Client: How does my starting minibinder sit on its target, the ribonuclease P protein component from Microbacteriaceae?

Starting design: HELMNYVDAMLRAEKVVGSKSAKKALDEIMGELAAGDLDIDKAVAIARKHLSGDDLGEFMRLANQDAEEIENQ

Target: MLARRNRLTTGEEYRSTVRRGRRFVGPHTVTYIRASDSSDARFGFIVAKNVGGAVVRNRVRRRLKAASYDLLPAVSGGLDVVVRALPGASSQPYGVLFDELSTSLRKGSVLA

Predicted starting complex, target first:
């Protein structure tokens, strides 16, 4: 469960991260990573209607939040991360989503 | 599918138009998207709320054009 200090909460934070961040494309996610003035790593999630109905979207969002929480101890502070689910993310095991996020963070050189 | 292509196109249009109003429109659009409340009609309504005149025309033209290009890839 992601603590509030590790969450992006405003549209401005989301826009800035998506627009100015480095973009890493996986099979089921797109991850945007941007350095920030915060001391913490902060995560935002985009799970749009093309992923599925509301129940499906909430489940995917929860799984991406859980993956972010599990990776957080190894993630550098001082960054903003937005994770966007692609269609098909809903049919993947947790481990696949976790590995994709881990790979994207590693490619972004923010994973210890 | 079409929503996220449209949002990506709108982000590009905001960069080209470059005004404070375009930035504010995208801030609100991204907030609604993060909340899970966004559809294309709402995204357009937010753009119309913040932009007017030539800026709105250019913004919408660019967003529609880029969305079509993204879909054709």
């Amino acid at each position: 469960m992601l603590a509030r200090r590790n969450r992006l909460t405003t549209g401005e934070e989301y826009r800035s991260t998506v627009r100015r961040g480095r973009r890493f494309v996986g099979p089921h996610t797109v991850t945007y990573i941007r350095a920030s003035d915060s001391s913490d790593a902060r995560f935002g999630f985009i799970v749009a209607k093309n992923v599925g109905g509301a129940v499906v979207r909430n489940r995917v969002r929860r799984r991406l939040k859980a993956a972010s929480y599990d990776l957080l101890p190894a993630v550098s502070g001082g960054l903003d991360v937005v994770v966007r689910a692609l269609p098909g993310a809903s049919s993947q095991p947790y481990g696949v989503l976790f590995d994709e996020l881990s790979t994207s963070l590693r490619k972004g050189s923010v994973l210890a | 599918h079409e929503l996220m292509n449209y949002v990506d196109a709108m982000l590009r249009a905001e960069k080209v138009v470059g005004s404070k109003s375009a930035k504010k429109a995208l801030d609100e659009i991204m907030g609604e998207l993060a909340a899970g409340d966004l559809d294309i009609d709402k995204a357009v309504a937010i753009a119309r709320k913040h932009l007017s005149g030539d800026d709105l025309g250019e913004f919408m033209r660019l967003a529609n054009q880029d969305a079509e290009e993204i879909e054709n890839q």

Consultant: All structures and outcomes here are computed, not measured. The binder lays two helices against an arginine-rich surface. On helix 1, Met4 rests on target Arg84, Leu11 meets target Arg15, and Glu14 forms salt bridges with target Arg15 and Arg19. On helix 2, Met30 lies against target Gly11, Tyr14, Arg15 and Val18, while Leu33 meets target Ile46.

Client: What does the first trial, K15D, K23N, L51M and D66Y, do?

Consultant: Binder Lys15 lies against target Arg19, and binder Lys23 pairs with target Glu12 but also presses on the positive target Arg15. Binder Leu51 and Asp66 make no lasting contact. The set is predicted to improve binding and becomes the template, the design that further substitutions build on. The new Asp15 forms salt bridges with target Arg19 and Arg20, Asn23 grazes target Arg15, and binder Leu11 gains contact with target Arg19. Removing lysines from among arginines probably helps, though no substitution is isolated.

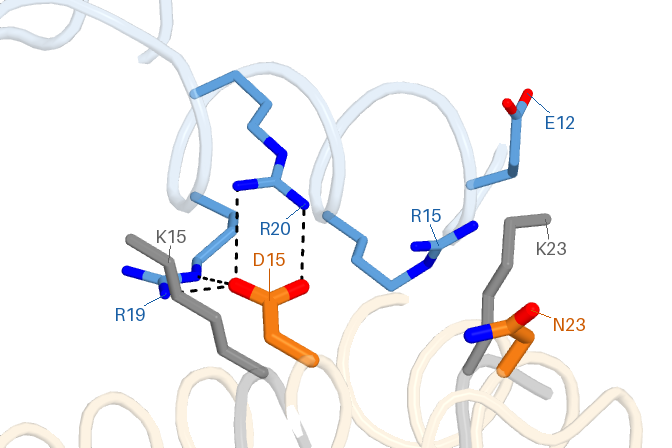
K23N and K15D, with old side chains gray, new ones orange, and target Glu12, Arg15, Arg19 and Arg20 blue. In every panel, a dashed line is a polar contact in that particular model; the text follows the consensus of the predictions, so the two can differ.

Client: What about D27N with A34E, on helix 2?

Consultant: Binder Asp27 touches target Glu12 and pairs with target Arg15; binder Ala34 sits against target Tyr14. Computed binding goes down sharply. No reliable placement emerges, so I can only infer that glutamate is too large there, or that the salt bridge is missed.

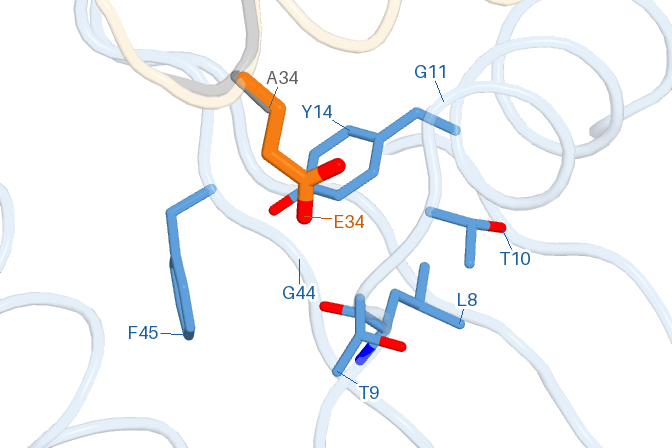
A34E laid onto the template's pose, near target Gly11, Tyr14 and Phe45.

Client: And L3V, L11D, L26S and G31H?

Consultant: Binder Leu11 covers target Arg15 and Arg19, and binder Leu26 also meets that Arg15. Binder Leu3 and Gly31 skim target Ala48 and Gly11, respectively. The calculation strongly disfavors the set and finds no dependable complex. Short polar groups probably cannot replace leucine against the arginines' hydrocarbon stems.

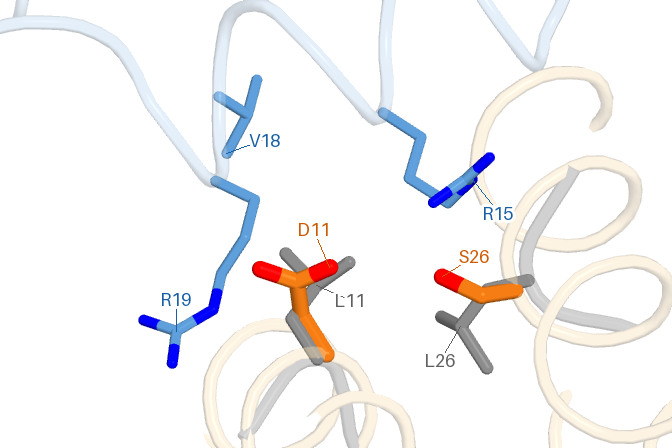
L11D and L26S laid onto the template's pose, beside target Arg15, Val18 and Arg19.

Client: How do M4A and L38V fare?

Consultant: Binder Met4 rests on target Arg84, and Leu38, in a binder loop, brushes target Lys49. The pair is predicted to be highly deleterious. The binding mode becomes uncertain, perhaps partly because alanine lacks methionine's reach.

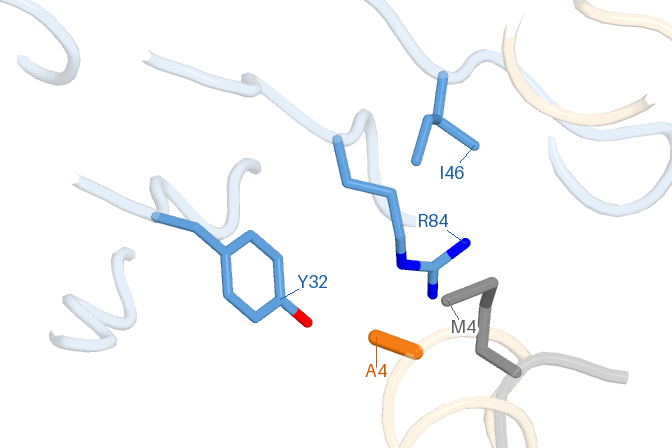
M4A with target Tyr32, Ile46 and Arg84.

Client: What about D55E alone?

Consultant: Binder Asp55, on helix 4, has no persistent contact with the target. The substitution is predicted to be beneficial and joins the template. Glu55 has none either, so the contacts do not explain the gain.

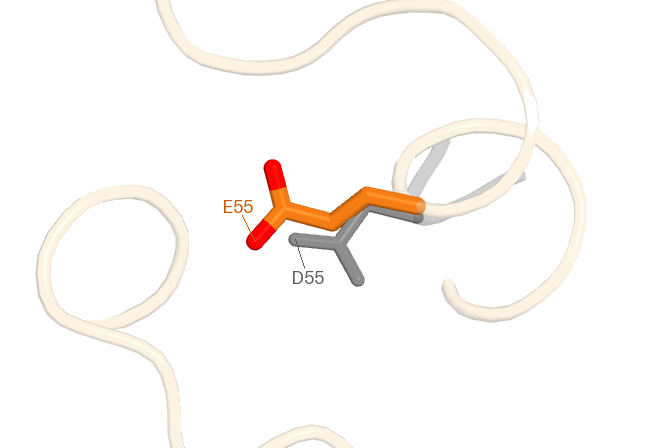
D55E, with no target residue close enough to draw.

Client: What happens with D15M and M30R?

Consultant: Binder Asp15 pairs with target Arg19 and Arg20, while binder Met30 nestles among target Gly11, Tyr14, Arg15 and Val18. Computed binding falls steeply, leaving no credible arrangement. Losing an acid and adding a positive charge beside target Arg15 could both contribute.

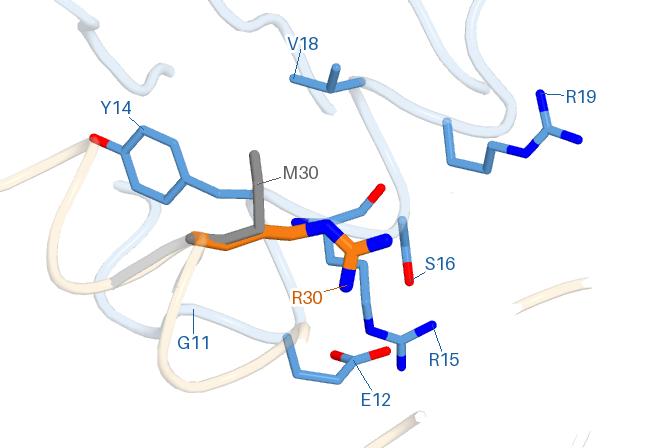
M30R laid onto the template's pose, among target Gly11, Tyr14, Arg15 and Val18.

Client: And the trial with E2V, N23S, A34G and L38M?

Consultant: Binder Ala34 sits on target Tyr14; binder Glu2, Asn23 and Leu38 lightly touch target Asn50, Arg15 and Lys49, respectively. This is predicted to impair binding greatly. Val2 loses its contact, Ser23 and Met38 remain marginal, and Gly34 only grazes target Tyr14, Phe45 and Arg61. Salt bridges from binder Glu14 and Asp39 to target Arg19 and Lys49 do not compensate. Glycine is a plausible cause, since it removes a methyl group and tends to loosen helices.

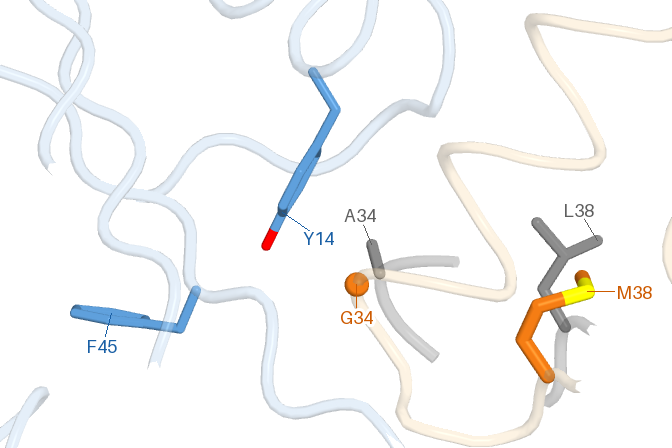
A34G and L38M, with target Tyr14 and Phe45.

Client: What does M30H do by itself?

Consultant: Binder Met30 fills the patch around target Tyr14 and Val18. Histidine is strongly disfavored by the calculation, with no trustworthy pose. The patch seems to suit a flexible, nonpolar chain better than a polar ring.

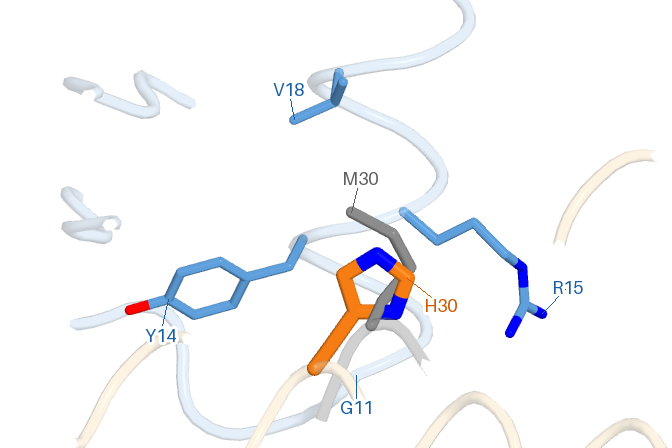
M30H with target Gly11, Tyr14, Arg15 and Val18.

Client: And L26V?

Consultant: Binder Leu26, on helix 2, leans on target Arg15. Computed binding drops a long way. Val26 still meets that arginine, and binder Asp39 gains a salt bridge to target Lys49, so the contacts leave the loss unexplained. Valine's shorter reach and lower helix propensity may matter.

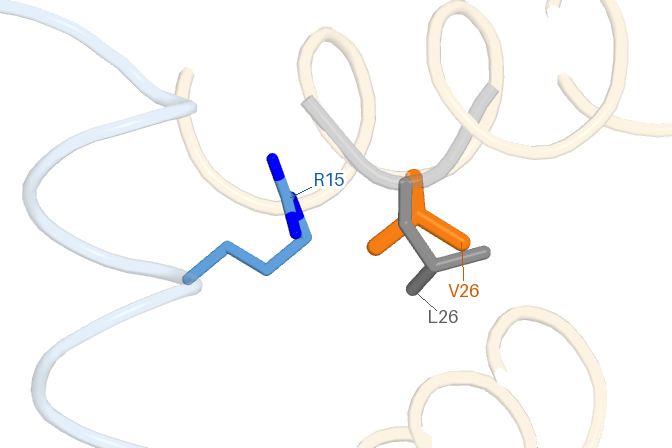
L26V beside target Arg15.

Client: How about M4D with N23E?

Consultant: Binder Met4 lies against target Arg84, and binder Asn23 just reaches target Arg15. The pair is predicted to impair binding severely. Asp4 leaves its arginine and merely brushes target Asn50, while Glu23 stays peripheral, although binder Glu14 pairs with target Arg19. Neither new acid forms a salt bridge, so the lost packing probably goes unrepaid.

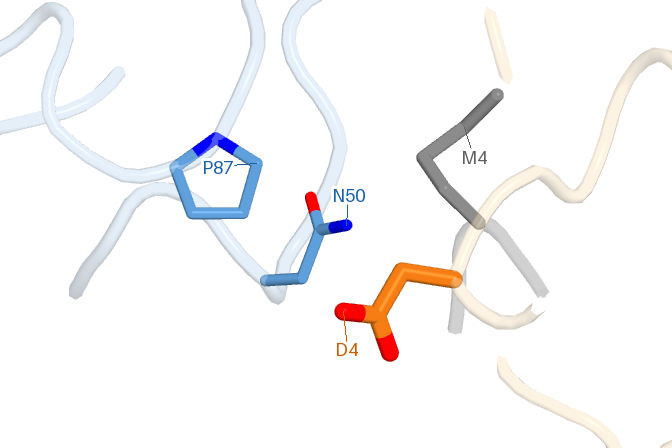
M4D with the old binder laid onto the new pose, near target Asn50 and Pro87.

Client: What about M4D, E14A, D15E and M30Y together?

Consultant: Binder Met4 and Met30 sit as before; binder Glu14 pairs with target Arg15, and binder Asp15 with target Arg19 and Arg20. The calculation heavily disfavors this trial. Asp4 keeps target Arg84 and hydrogen-bonds to target Asn50, Tyr30 additionally reaches target Ile46, and binder Gly36 and Asp39 engage target Arg57 and Lys49. However, Ala14 loses contact and Glu15 gives up target Arg20. Those lost salt bridges may outweigh the additions, or tyrosine may fit poorly.

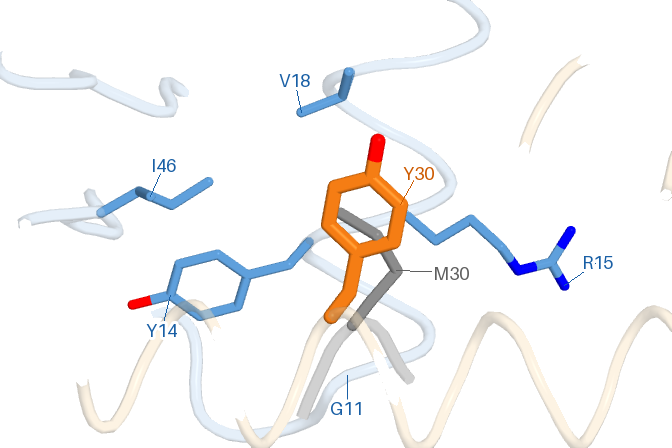
M30Y with target Gly11, Tyr14, Arg15, Val18 and Ile46.

Client: And D27N with G31K?

Consultant: Binder Asp27 pairs with target Arg15 but also touches the acidic target Glu12; binder Gly31 skims target Gly11. Computed binding goes up, and both substitutions enter the template. Asn27 lies against target Gly11 and Glu12 and hydrogen-bonds to target Glu12 and Arg15. Lys31 remains marginal, and binder Asp39 pairs with target Lys49. A neutral amide plausibly suits neighbors of opposite charge, though Lys31 may contribute. This also casts suspicion on A34E in the earlier pairing with D27N.

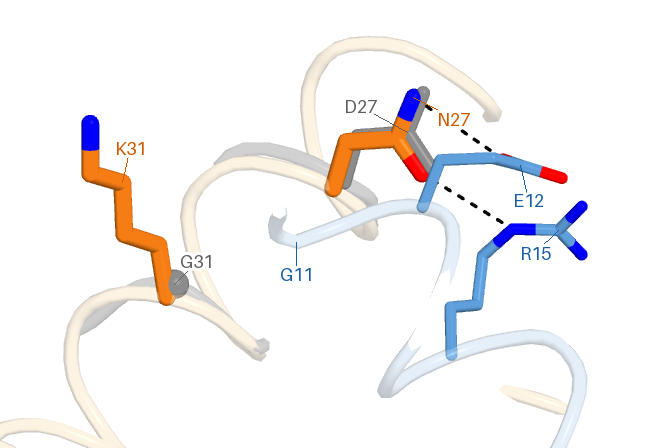
D27N and G31K with target Gly11, Glu12 and Arg15.

Client: What does L11W do?

Consultant: Binder Leu11 lies across target Arg15 and Arg19. Tryptophan is predicted to be very deleterious, and no convincing complex forms. Its ring is probably too bulky for that space.

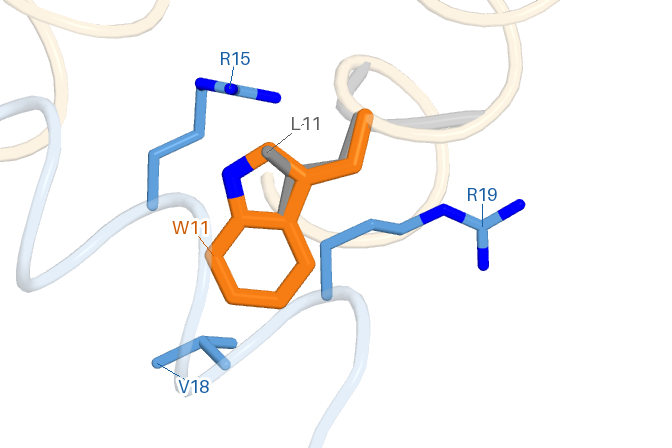
L11W laid onto the template's pose, beside target Arg15, Val18 and Arg19.

Client: How do M4D, L11E, N23D and A34G fare?

Consultant: Binder Met4, Leu11 and Ala34 supply packing against target Arg84, Arg15, Arg19 and Tyr14, while binder Asn23 grazes target Glu12 and Arg15. Computed binding plunges, and the binder has no clear placement. Added negative charge apparently cannot replace nonpolar packing, even on this basic surface.

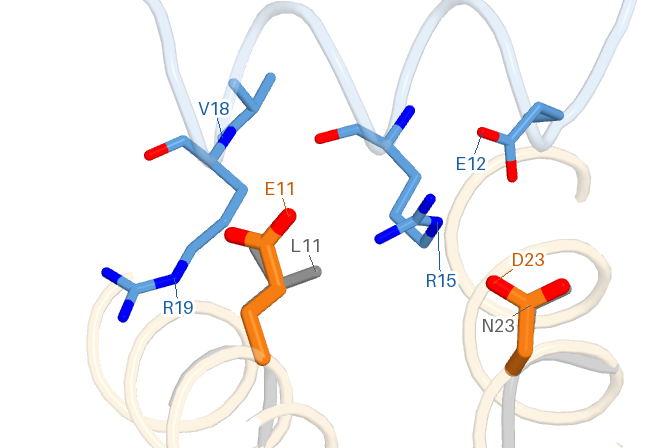
L11E and N23D laid onto the template's pose, near target Glu12, Arg15, Val18 and Arg19.

Client: And L38V on its own?

Consultant: Binder Leu38 makes only glancing contact with target Lys49. The substitution is predicted to impair binding. Val38 touches the same residue, so the contacts offer no reason. The loss is smaller than with M4A included, suggesting that Met4 matters too, although the templates differ.

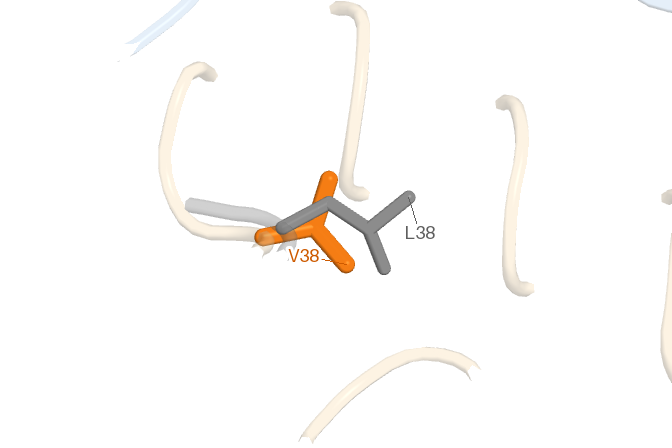
L38V, with no target residue near enough to draw.

Client: What about D15Y with L38Y?

Consultant: Binder Asp15 bridges target Arg19 and Arg20, and binder Leu38 brushes target Lys49. The pair is strongly disfavored by the calculation, without a reliable pose. Tyrosine cannot keep those salt bridges, which is a likely cause, though the loop substitution may also cost something.

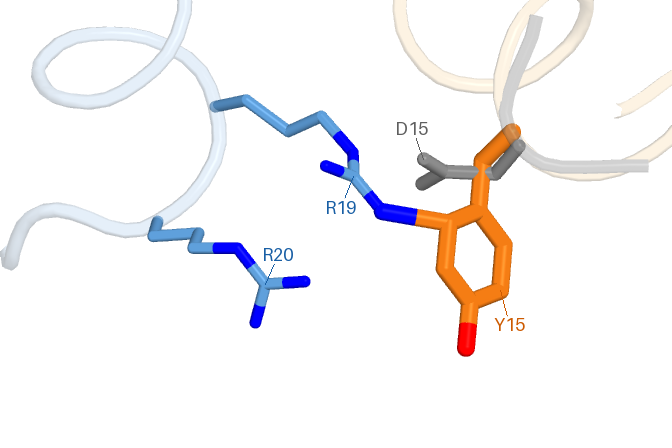
D15Y with target Arg19 and Arg20.

Client: Which design comes out best overall?

Consultant: The template carrying K15D, K23N, D27N, G31K, L51M, D55E and D66Y. It is predicted to bind far better than the start, with a confidently modelled interface.

Final design: HELMNYVDAMLRAEDVVGSKSANKALNEIMKELAAGDLDIDKAVAIARKHMSGDELGEFMRLANQYAEEIENQ

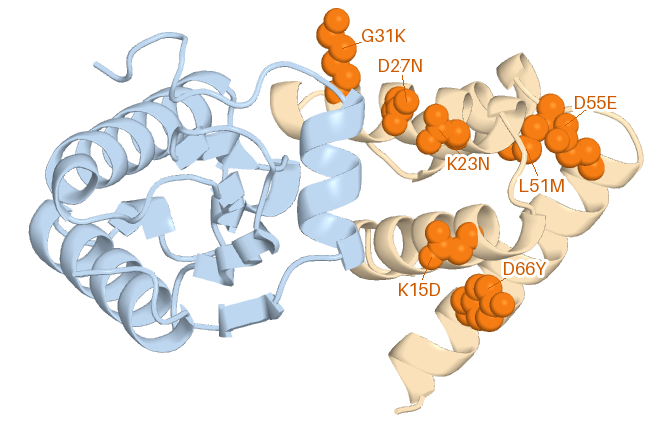
The final complex, with the target pale blue, the binder pale orange, and side chains that differ from the start as orange spheres.

Client: So what does this target want from a binder?

Consultant: The predictions favor closely fitted nonpolar side chains: binder Leu11 and Leu26 against target Arg15, Met30 by target Tyr14 and Val18, Met4 on target Arg84, and a small Ala34 on target Tyr14. Binder Leu33 adds packing on target Ile46, though it is never varied.

Around these, they favor acids facing basic residues, notably binder Asp15 at target Arg19 and Arg20, and Glu14 at target Arg15. Binder Asp8 and Asp39, also unvaried, pair with target Arg23 and Lys49. Where target Glu12 adjoins Arg15, the favored design carries neutral asparagines at binder positions 23 and 27.

Single substitutions argue against tryptophan at binder position 11, valine at 26 or 38, and histidine at 30. Combined ones caution, less directly, against trading nonpolar contacts for charges, putting glycine at 34, or giving up Asp15.